The target is a DUF2019 domain-containing protein from Marmoricola sp. OAE513.

Target sequence, possibly one domain of the protein: MNADVERTLARYRDKAEAHAPLTTDHVRKANRLFKAMHQLAKELRSTEEGRAALLTMLDHPLPGVRMNAAAECLPFAPDAAVPVIEAIEQLGVFESLSAKYTLIGYRNGTLNMDW

Starting nanobody (VHH), numbered sequentially along the chain: QVQLVESGGGPVEAGGSLRLSCAASGRLSSNTALAWFRQAPGKEREFLSVLLWSEGDASIADSVKGRFTMSRDPAKITVYLQMNGLKPEDTAVYYCAAQFLDTGYGLPARLILRDWGQGTQVTVSS

Computed backbone of the complex, before any changes:
């Protein structure tokens, strides 16, 4: 794996892991991390190697990390991403409502991951 | 901004039940989600449940599924947390929160925290 891709994935992973527990009471920090994660994910999605690297995050143990990574994979790998999001919808976790409405937006064509 | 007032807390014996209420001031938008959290002494706040106001669709945390349920009364602009089979481990301050569910003008759906209530104490004796 390209060293730049490895470094970008590590930065994405670290921020996603920091973001996942901030579901409740660190809104400014959570929003900063969310934006930073998205920019790193867009960078990863720009190459085949980066897309493969991002796909490795779909197996992460934290549902918040899986949910974010799966949403970022929808533009290029929906066959891998959709089942992950569907499983989160069924888990009864904080992310379950977001999982439901992200899939609705994906399926009806309103989801924009290039923001 | 939405003002939130929790009530219904108090002491209860293990195995008992309580119903918490969270009354919201003013009109709620279709994208408002109301959520329950709790915080035990020395611990981080724990997500319990969330309900989208427009649809009544609730997500309940696995740790309390089967014991806790969330519901709403649109006429009273109020959500409830019904807590059954209470255990000493459920002792905490319970908070209501208003969140915005951003559902689709080009962004992934996510909950954006906006407002907290003051909390209501639940104390479960053994």
């Amino acid at each position: 794996m390209n060293a730049d891709v490895e470094r970008t994935l590590a930065r994405y992973r670290d921020k996603a892991e920091a973001h996942a527990p901030l579901t409740t009471d660190h809104v400014r920090k959570a929003n900063r991390l969310f934006k930073a994660m998205h920019q790193l994910a867009k960078e990863l999605r720009s190459t085949e190697e980066g897309r493969a690297a991002l796909l490795t995050m779909l197996d992460h143990p934290l549902p918040g990390v899986r949910m974010n990574a799966a949403a970022e994979c929808l533009p290029f790998a929906p066959d891998a991403a959709v089942p992950v999001i569907e499983a989160i919808e069924q888990l009864g976790v904080f992310e379950s409502l977001s999982a439901k409405y992200t899939l609705i937006g994906y399926r009806n064509g309103t989801l924009n991951m290039d923001w | 901004q939405v003002q939130l007032v929790e009530s219904g807390g108090g002491p209860v014996e293990a195995g008992g039940s309580l119903r918490l209420s969270c009354a919201a001031s003013g009109r709620l938008s279709s994208n408002t989600a109301l959520a329950w959290f709790r915080q035990a002494p020395g611990k981080e706040r724990e997500f319990l449940s969330v309900l989208l106001w427009s649809e009544g669709d609730a997500s309940i945390a696995d740790s309390v599924k089967g014991r806790f349920t969330m519901s709403r009364d649109p006429a009273k602009i109020t959500v409830y947390l019904q807590m059954n089979g209470l255990k000493p481990e459920d002792t905490a301050v319970y908070y209501c929160a208003a969140q915005f569910l951003d559902t689709g003008y080009g962004l992934p759906a996510r909950l954006i925290l906006r407002d907290w209530g003051q909390g209501t104490q639940v104390t479960v004796s053994s």

All structures and binding effects here are computational predictions, with no experimental measurement behind them.

Round 1: V50Y is predicted to weaken binding to the target. In the starting design, V50 in CDR2 rests against target L97, a simple pairing of aliphatic side chains. With tyrosine there, the complex has no reliable placement, so no new contacts can be read. The ring may be too bulky for the space. The starting design remains the current lead.

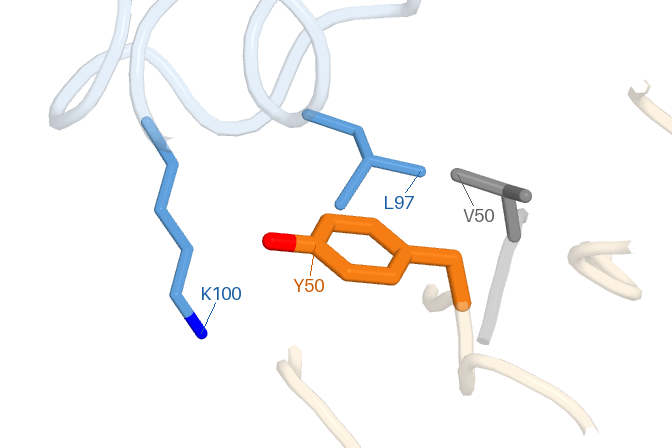
V50Y near target L97 and K100, with the old side chain in gray, the new one in orange and target residues in blue. The close-ups each come from a single predicted structure, whose polar contacts are dashed; the discussion ignores those that don't recur across predictions.

Round 2: once L101Y+G106I is introduced, the modelled interaction weakens. Both swaps are in CDR3, where binder L101 lies against target Y101 and binder G106 makes a backbone-to-backbone hydrogen bond with target N112. The variant's position on the target is uncertain. A larger ring could crowd the first site, or a branched side chain could strain the backbone at the second. Neither swap is kept.

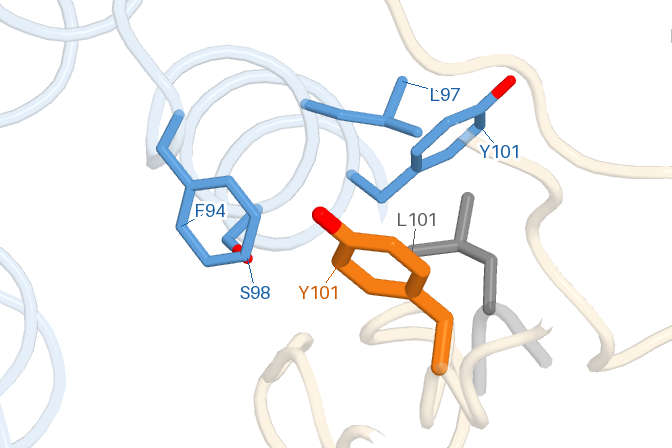
L101Y with target F94, L97, S98 and Y101.

Round 3: L111P+I112E probably leaves the binder holding the target less tightly, by prediction. In CDR3, binder L111 contacts target F94, while I112 has no consistent partner. No dependable complex emerges after the swaps. Proline shortens the hydrophobic side chain and constrains the loop, and glutamate adds a charge, but their effects cannot be separated. The current lead stands.

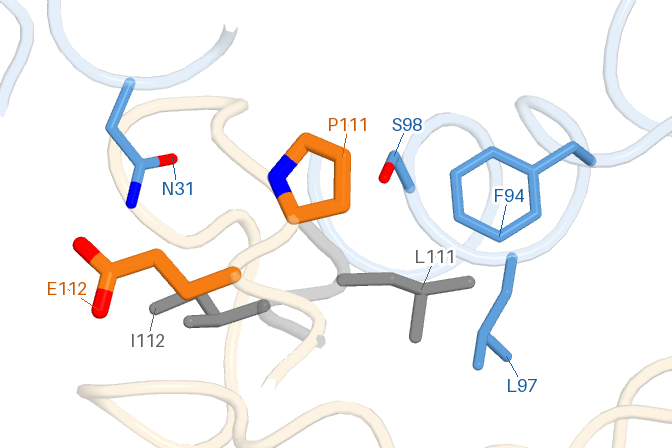
L111P+I112E with target N31, F94, L97 and S98.

Round 4: the computed binding call for T103Y+R110Y is a loss. In CDR3, binder T103 touches target Y101, and binder R110 hydrogen-bonds to target N31 while lying against F34. Arginine suits such a dual role, with a flexible hydrocarbon stem and a polar tip. Two stiff rings may fit these sites less well, though the variant is too uncertainly placed to tell. Both are dropped.

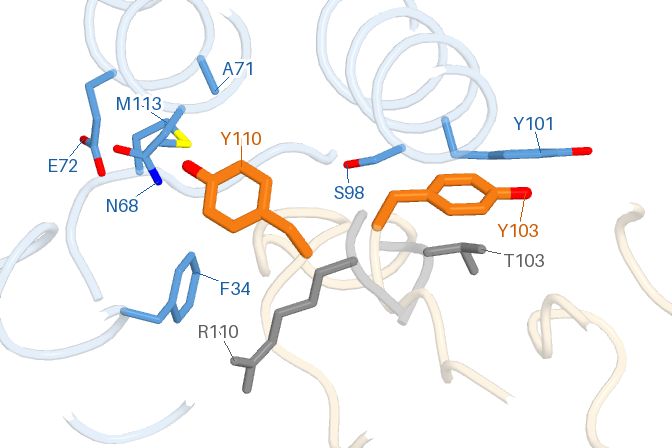
T103Y+R110Y with target residues including F34, N68, S98 and Y101.

Round 5: when you put P108Y into the binder, predicted affinity roughly holds. The CDR3 proline contacts target L111 and M113, whereas the tyrosine meets target T102. Elsewhere, binder Y105 picks up target W115 and binder I112 picks up target V27. The loop appears able to trade one set of contacts for another without net benefit, so the current lead keeps its proline.

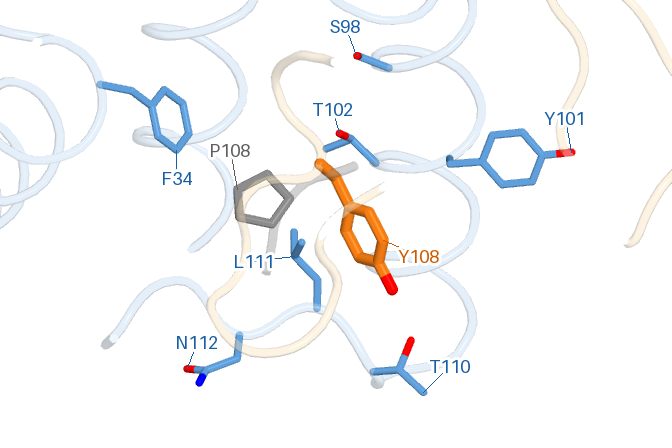
P108Y with target residues including F34, T102 and L111.

Round 6: V50F weakens predicted binding. As in round 1, an aromatic ring replaces the CDR2 valine beside target L97, and the binder no longer settles convincingly on the target. Phenylalanine lacks tyrosine's hydroxyl, so the two results together suggest that the trouble is size or shape more than polarity. V50 stays.

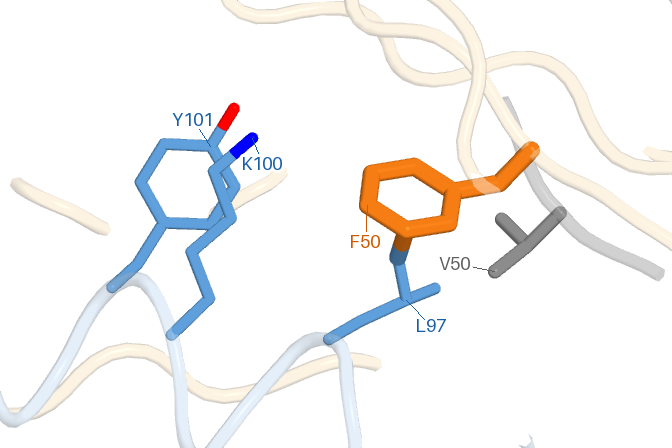
V50F with target L97, K100 and Y101.

Round 7: once L111I is introduced, the modelled interaction persists about as before. The CDR3 isoleucine keeps leucine's contact with target F94 and adds target L97, and binder L113 also reaches F94. This hydrophobic patch seems to accept either isomer, and the extra contacts bring no clear advantage. The swap is not carried forward.

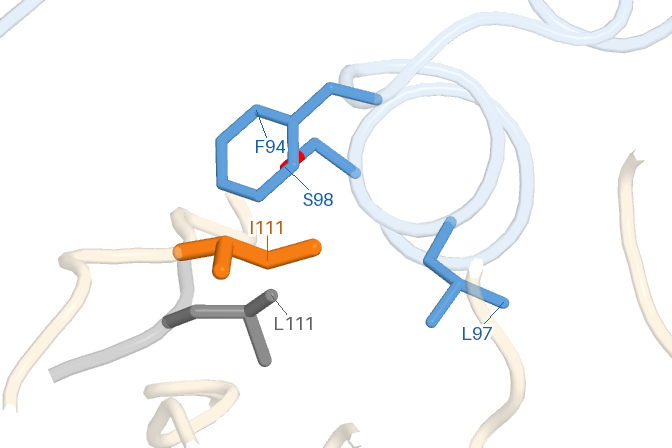
L111I with target F94, L97 and S98.

Round 8: G106V is expected to leave the binder attached less tightly. This swap alone changes the CDR3 glycine whose backbone pairs with that of target N112, and the resulting complex is poorly defined. Valine, like the isoleucine of round 2, branches right next to the backbone, which may disfavor the local shape of the loop. The current lead is unchanged.

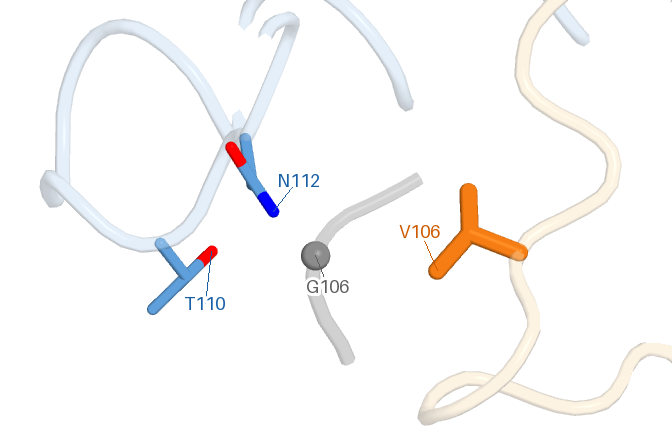
G106V with target T110 and N112, the variant laid onto the earlier design's pose.

Round 9: the predicted binding call for L101V+P108R is a loss. These CDR3 swaps shorten the leucine that meets target Y101 and put a long, charged side chain in place of the proline beside target L111 and M113. No trustworthy arrangement results. Valine may fall short of the target's ring, but this pair cannot assign blame, and it is set aside.

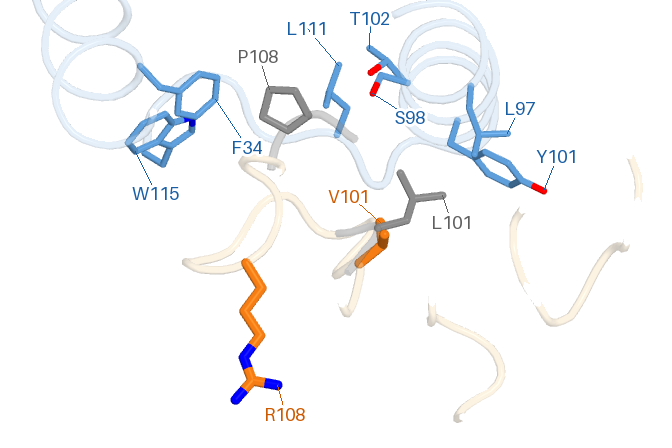
L101V+P108R with target residues including F34, Y101 and L111, the variant laid onto the earlier design's pose.

Round 10: with T103R+L113R in the binder, computed affinity falls. In CDR3, binder T103 sits against target Y101, and binder L113 only grazes target T24, D25 and V27. An arginine might seem a good partner for D25, but the variant finds no secure placement that would show such a pairing. Either site may resist a long, charged side chain. Neither swap stays.

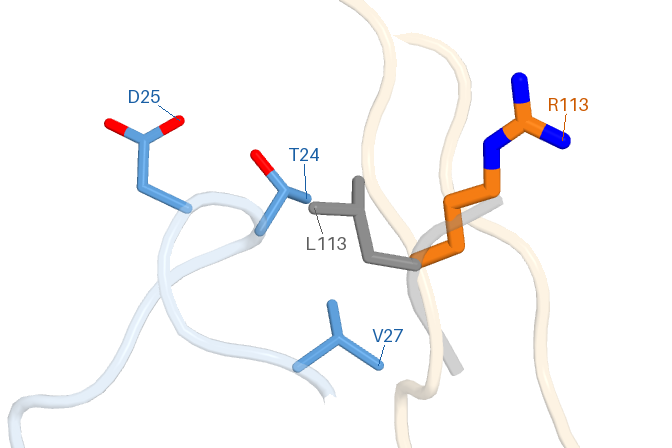
L113R with target T24, D25 and V27.

Round 11: Y105N+P108R is predicted to strengthen binding. In CDR3, position 105 has no persistent target contact as either tyrosine or asparagine. At binder position 108, proline's contacts with target L111 and M113 give way to arginine's with target F34 and A71, plausibly because the longer side chain can reach these helical residues.

P108R is not tested alone, and N105 could act through the loop's shape, so the credit belongs to the pair. P108R also appears in round 9, which suggests that L101V is the liability there or that the arginine needs N105. Both swaps enter the current lead.

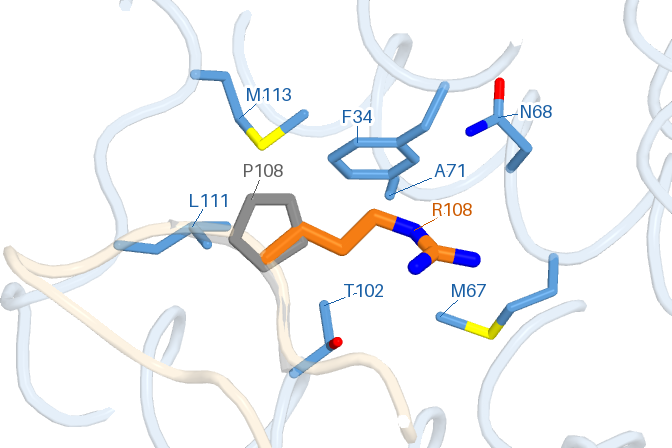
P108R with target residues including F34, A71, L111 and M113.

Round 12: once I112E is introduced by itself, the modelled interaction weakens sharply. In the current lead, this CDR3 isoleucine only brushes target V27, and with glutamate the complex cannot be placed with confidence. So light a contact does not explain so large a loss. The isoleucine may support the loop's own fold, or a charge may be costly here, and either would fit round 3. I112 stays.

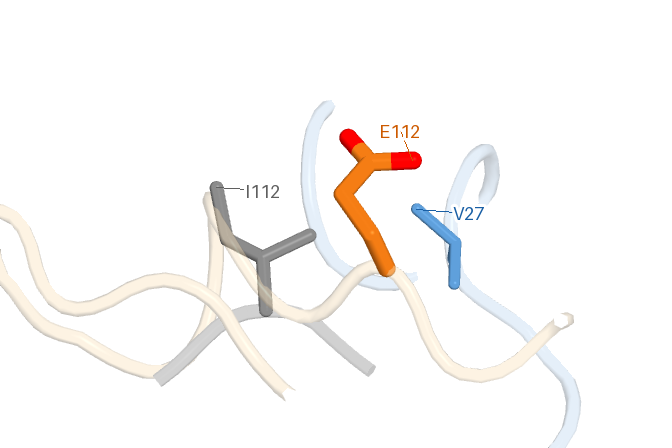
I112E with target V27, the variant laid onto the earlier design's pose.

Round 13: S59H+R110F probably leaves the binder less tightly bound in the prediction. Binder S59, in CDR2, skims target S96 and L97, while binder R110 engages target N31 and F34. The variant's binding geometry is unresolved. Phenylalanine cannot supply arginine's hydrogen bond to N31, and histidine adds bulk at the edge of the interface, so either could contribute. The pair is dropped.

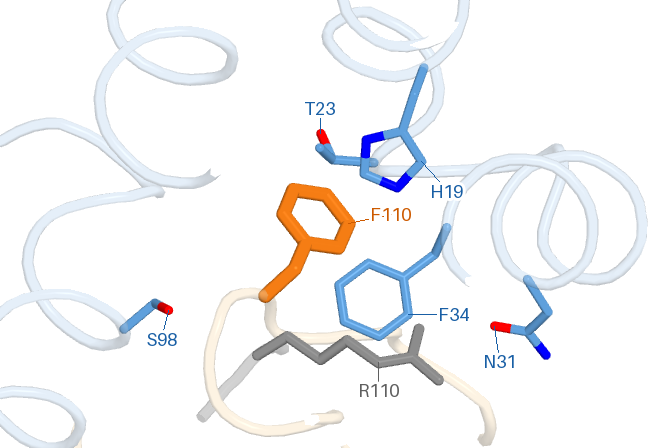
R110F with target H19, T23, N31, F34 and S98.

Round 14: the computed binding call for Q99Y is a large gain. Glutamine at this CDR3 position lies against target F94. Tyrosine keeps that contact and adds a hydrogen bond to the backbone of target T23. Its ring likely makes a better partner for F94 while holding the hydroxyl within reach of the T23 loop, tying two parts of the target's surface to one side chain. Q99Y joins the current lead.

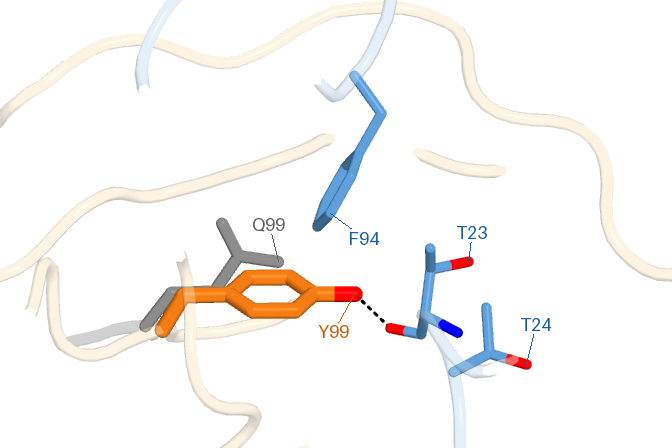
Q99Y with target T23, T24 and F94.

Round 15: when you put G106Q+R108N into CDR3, predicted affinity stays about level. Binder G106 bonds to the backbone of target N112, whereas Q106 lies against target W115 and makes a backbone hydrogen bond with it. Binder R108 by now contacts target F34, N68, A71 and T102. N108 keeps only the latter two and adds a backbone hydrogen bond to T102.

Nearby, binder L107 gains target F34, binder A109 gains a backbone hydrogen bond to target S98, and binder R110 bonds to the backbone of target A30, while binder L52 loses target L97. These exchanges appear to balance. Glycine is thus not indispensable at 106, at least alongside N108, perhaps because glutamine is unbranched near the backbone. The current lead is retained.

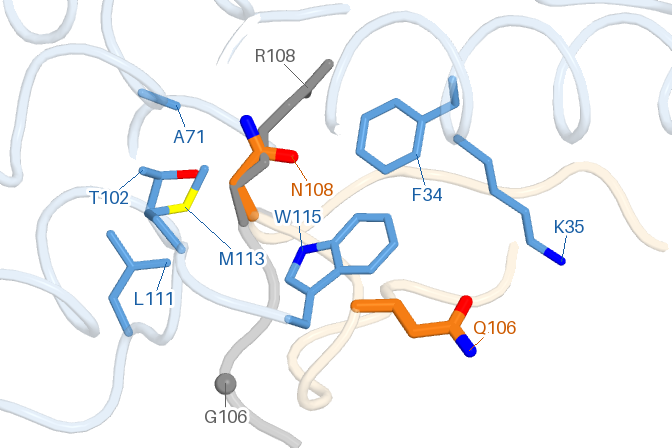
G106Q+R108N with target residues including F34, A71, T102 and W115.

Round 16: L101I+R110Y weakens modelled binding. In CDR3, binder I101 meets target L97 in place of target Y101. Binder Y110 keeps target F34 but exchanges the hydrogen bond to N31 for a hydrogen bond and packing with target H19, and binder L111 gains target S98. The new contacts seem not to repay the lost ones, although neither swap is isolated. Both are discarded.

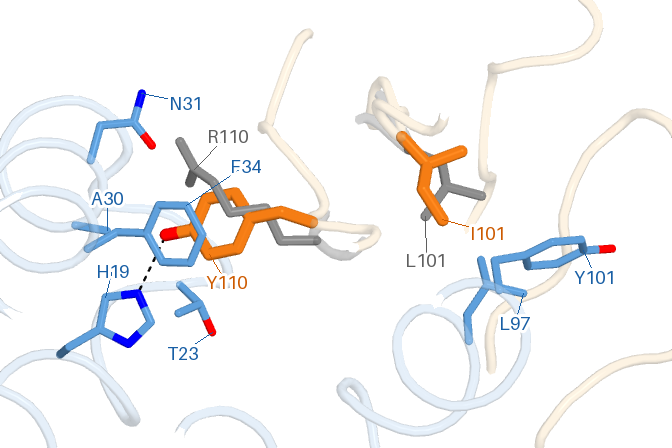
L101I+R110Y with target residues including H19, N31, F34, L97 and Y101.

Round 17: once A33G+L113E is introduced, the predicted interaction weakens greatly. Binder A33, in CDR1, has a faint contact with target L97 that glycine loses. Binder L113, in CDR3, now rests on target T24 and V27, and glutamate keeps neither contact. A salt bridge forms between binder D57 and target K100 without rescuing the design. Lost hydrophobic packing, a negative charge near target D25 or a looser CDR1 could each play a part. The current lead is unchanged.

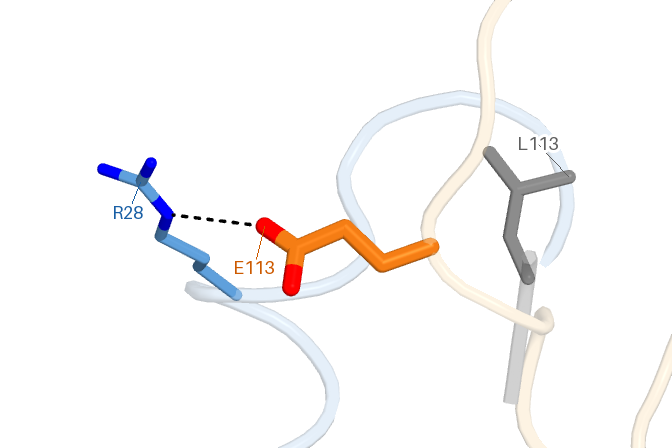
L113E with target R28, the old binder laid onto the new pose.

The best design overall is the lead from round 14, carrying Q99Y+Y105N+P108R. It is predicted to bind far better than the start, with a confidently modelled interface.

Final sequence: QVQLVESGGGPVEAGGSLRLSCAASGRLSSNTALAWFRQAPGKEREFLSVLLWSEGDASIADSVKGRFTMSRDPAKITVYLQMNGLKPEDTAVYYCAAYFLDTGNGLRARLILRDWGQGTQVTVSS

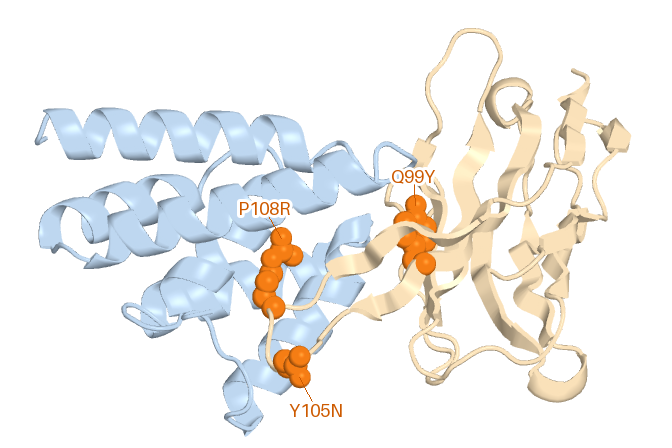
The whole final complex, with the target in pale blue, the binder in pale orange and the side chains that differ from the start as orange spheres.

The predictions favor a binder that covers target F94, L97 and Y101 with well-fitted hydrophobic side chains. Binder F37, F47, Y99 and L111 surround F94, binder V50, L52 and L111 meet L97, and binder L52, L101 and A109 meet Y101. The clearest single gain is tyrosine at binder 99, which combines an aromatic contact with a hydrogen bond to the target's T23 backbone. Binder 50 favors valine over aromatic rings, and 111 accepts leucine or isoleucine. Every variant replacing binder L101 or T103 fares worse, though always with a second swap present.

Around this core, the predictions favor keeping binder R110 for target N31 and F34, L107 for target W115, and L113 and W116 beside target T24, along with the backbone hydrogen bonds from binder G106 to target N112 and binder A109 to target T102. Binder 108 is more adaptable, with arginine favored in the company of N105. They disfavor valine or isoleucine at binder 106 and glutamate at 112, and, on the evidence of paired swaps only, proline at 111, aromatic rings at 110 and either charge at 113.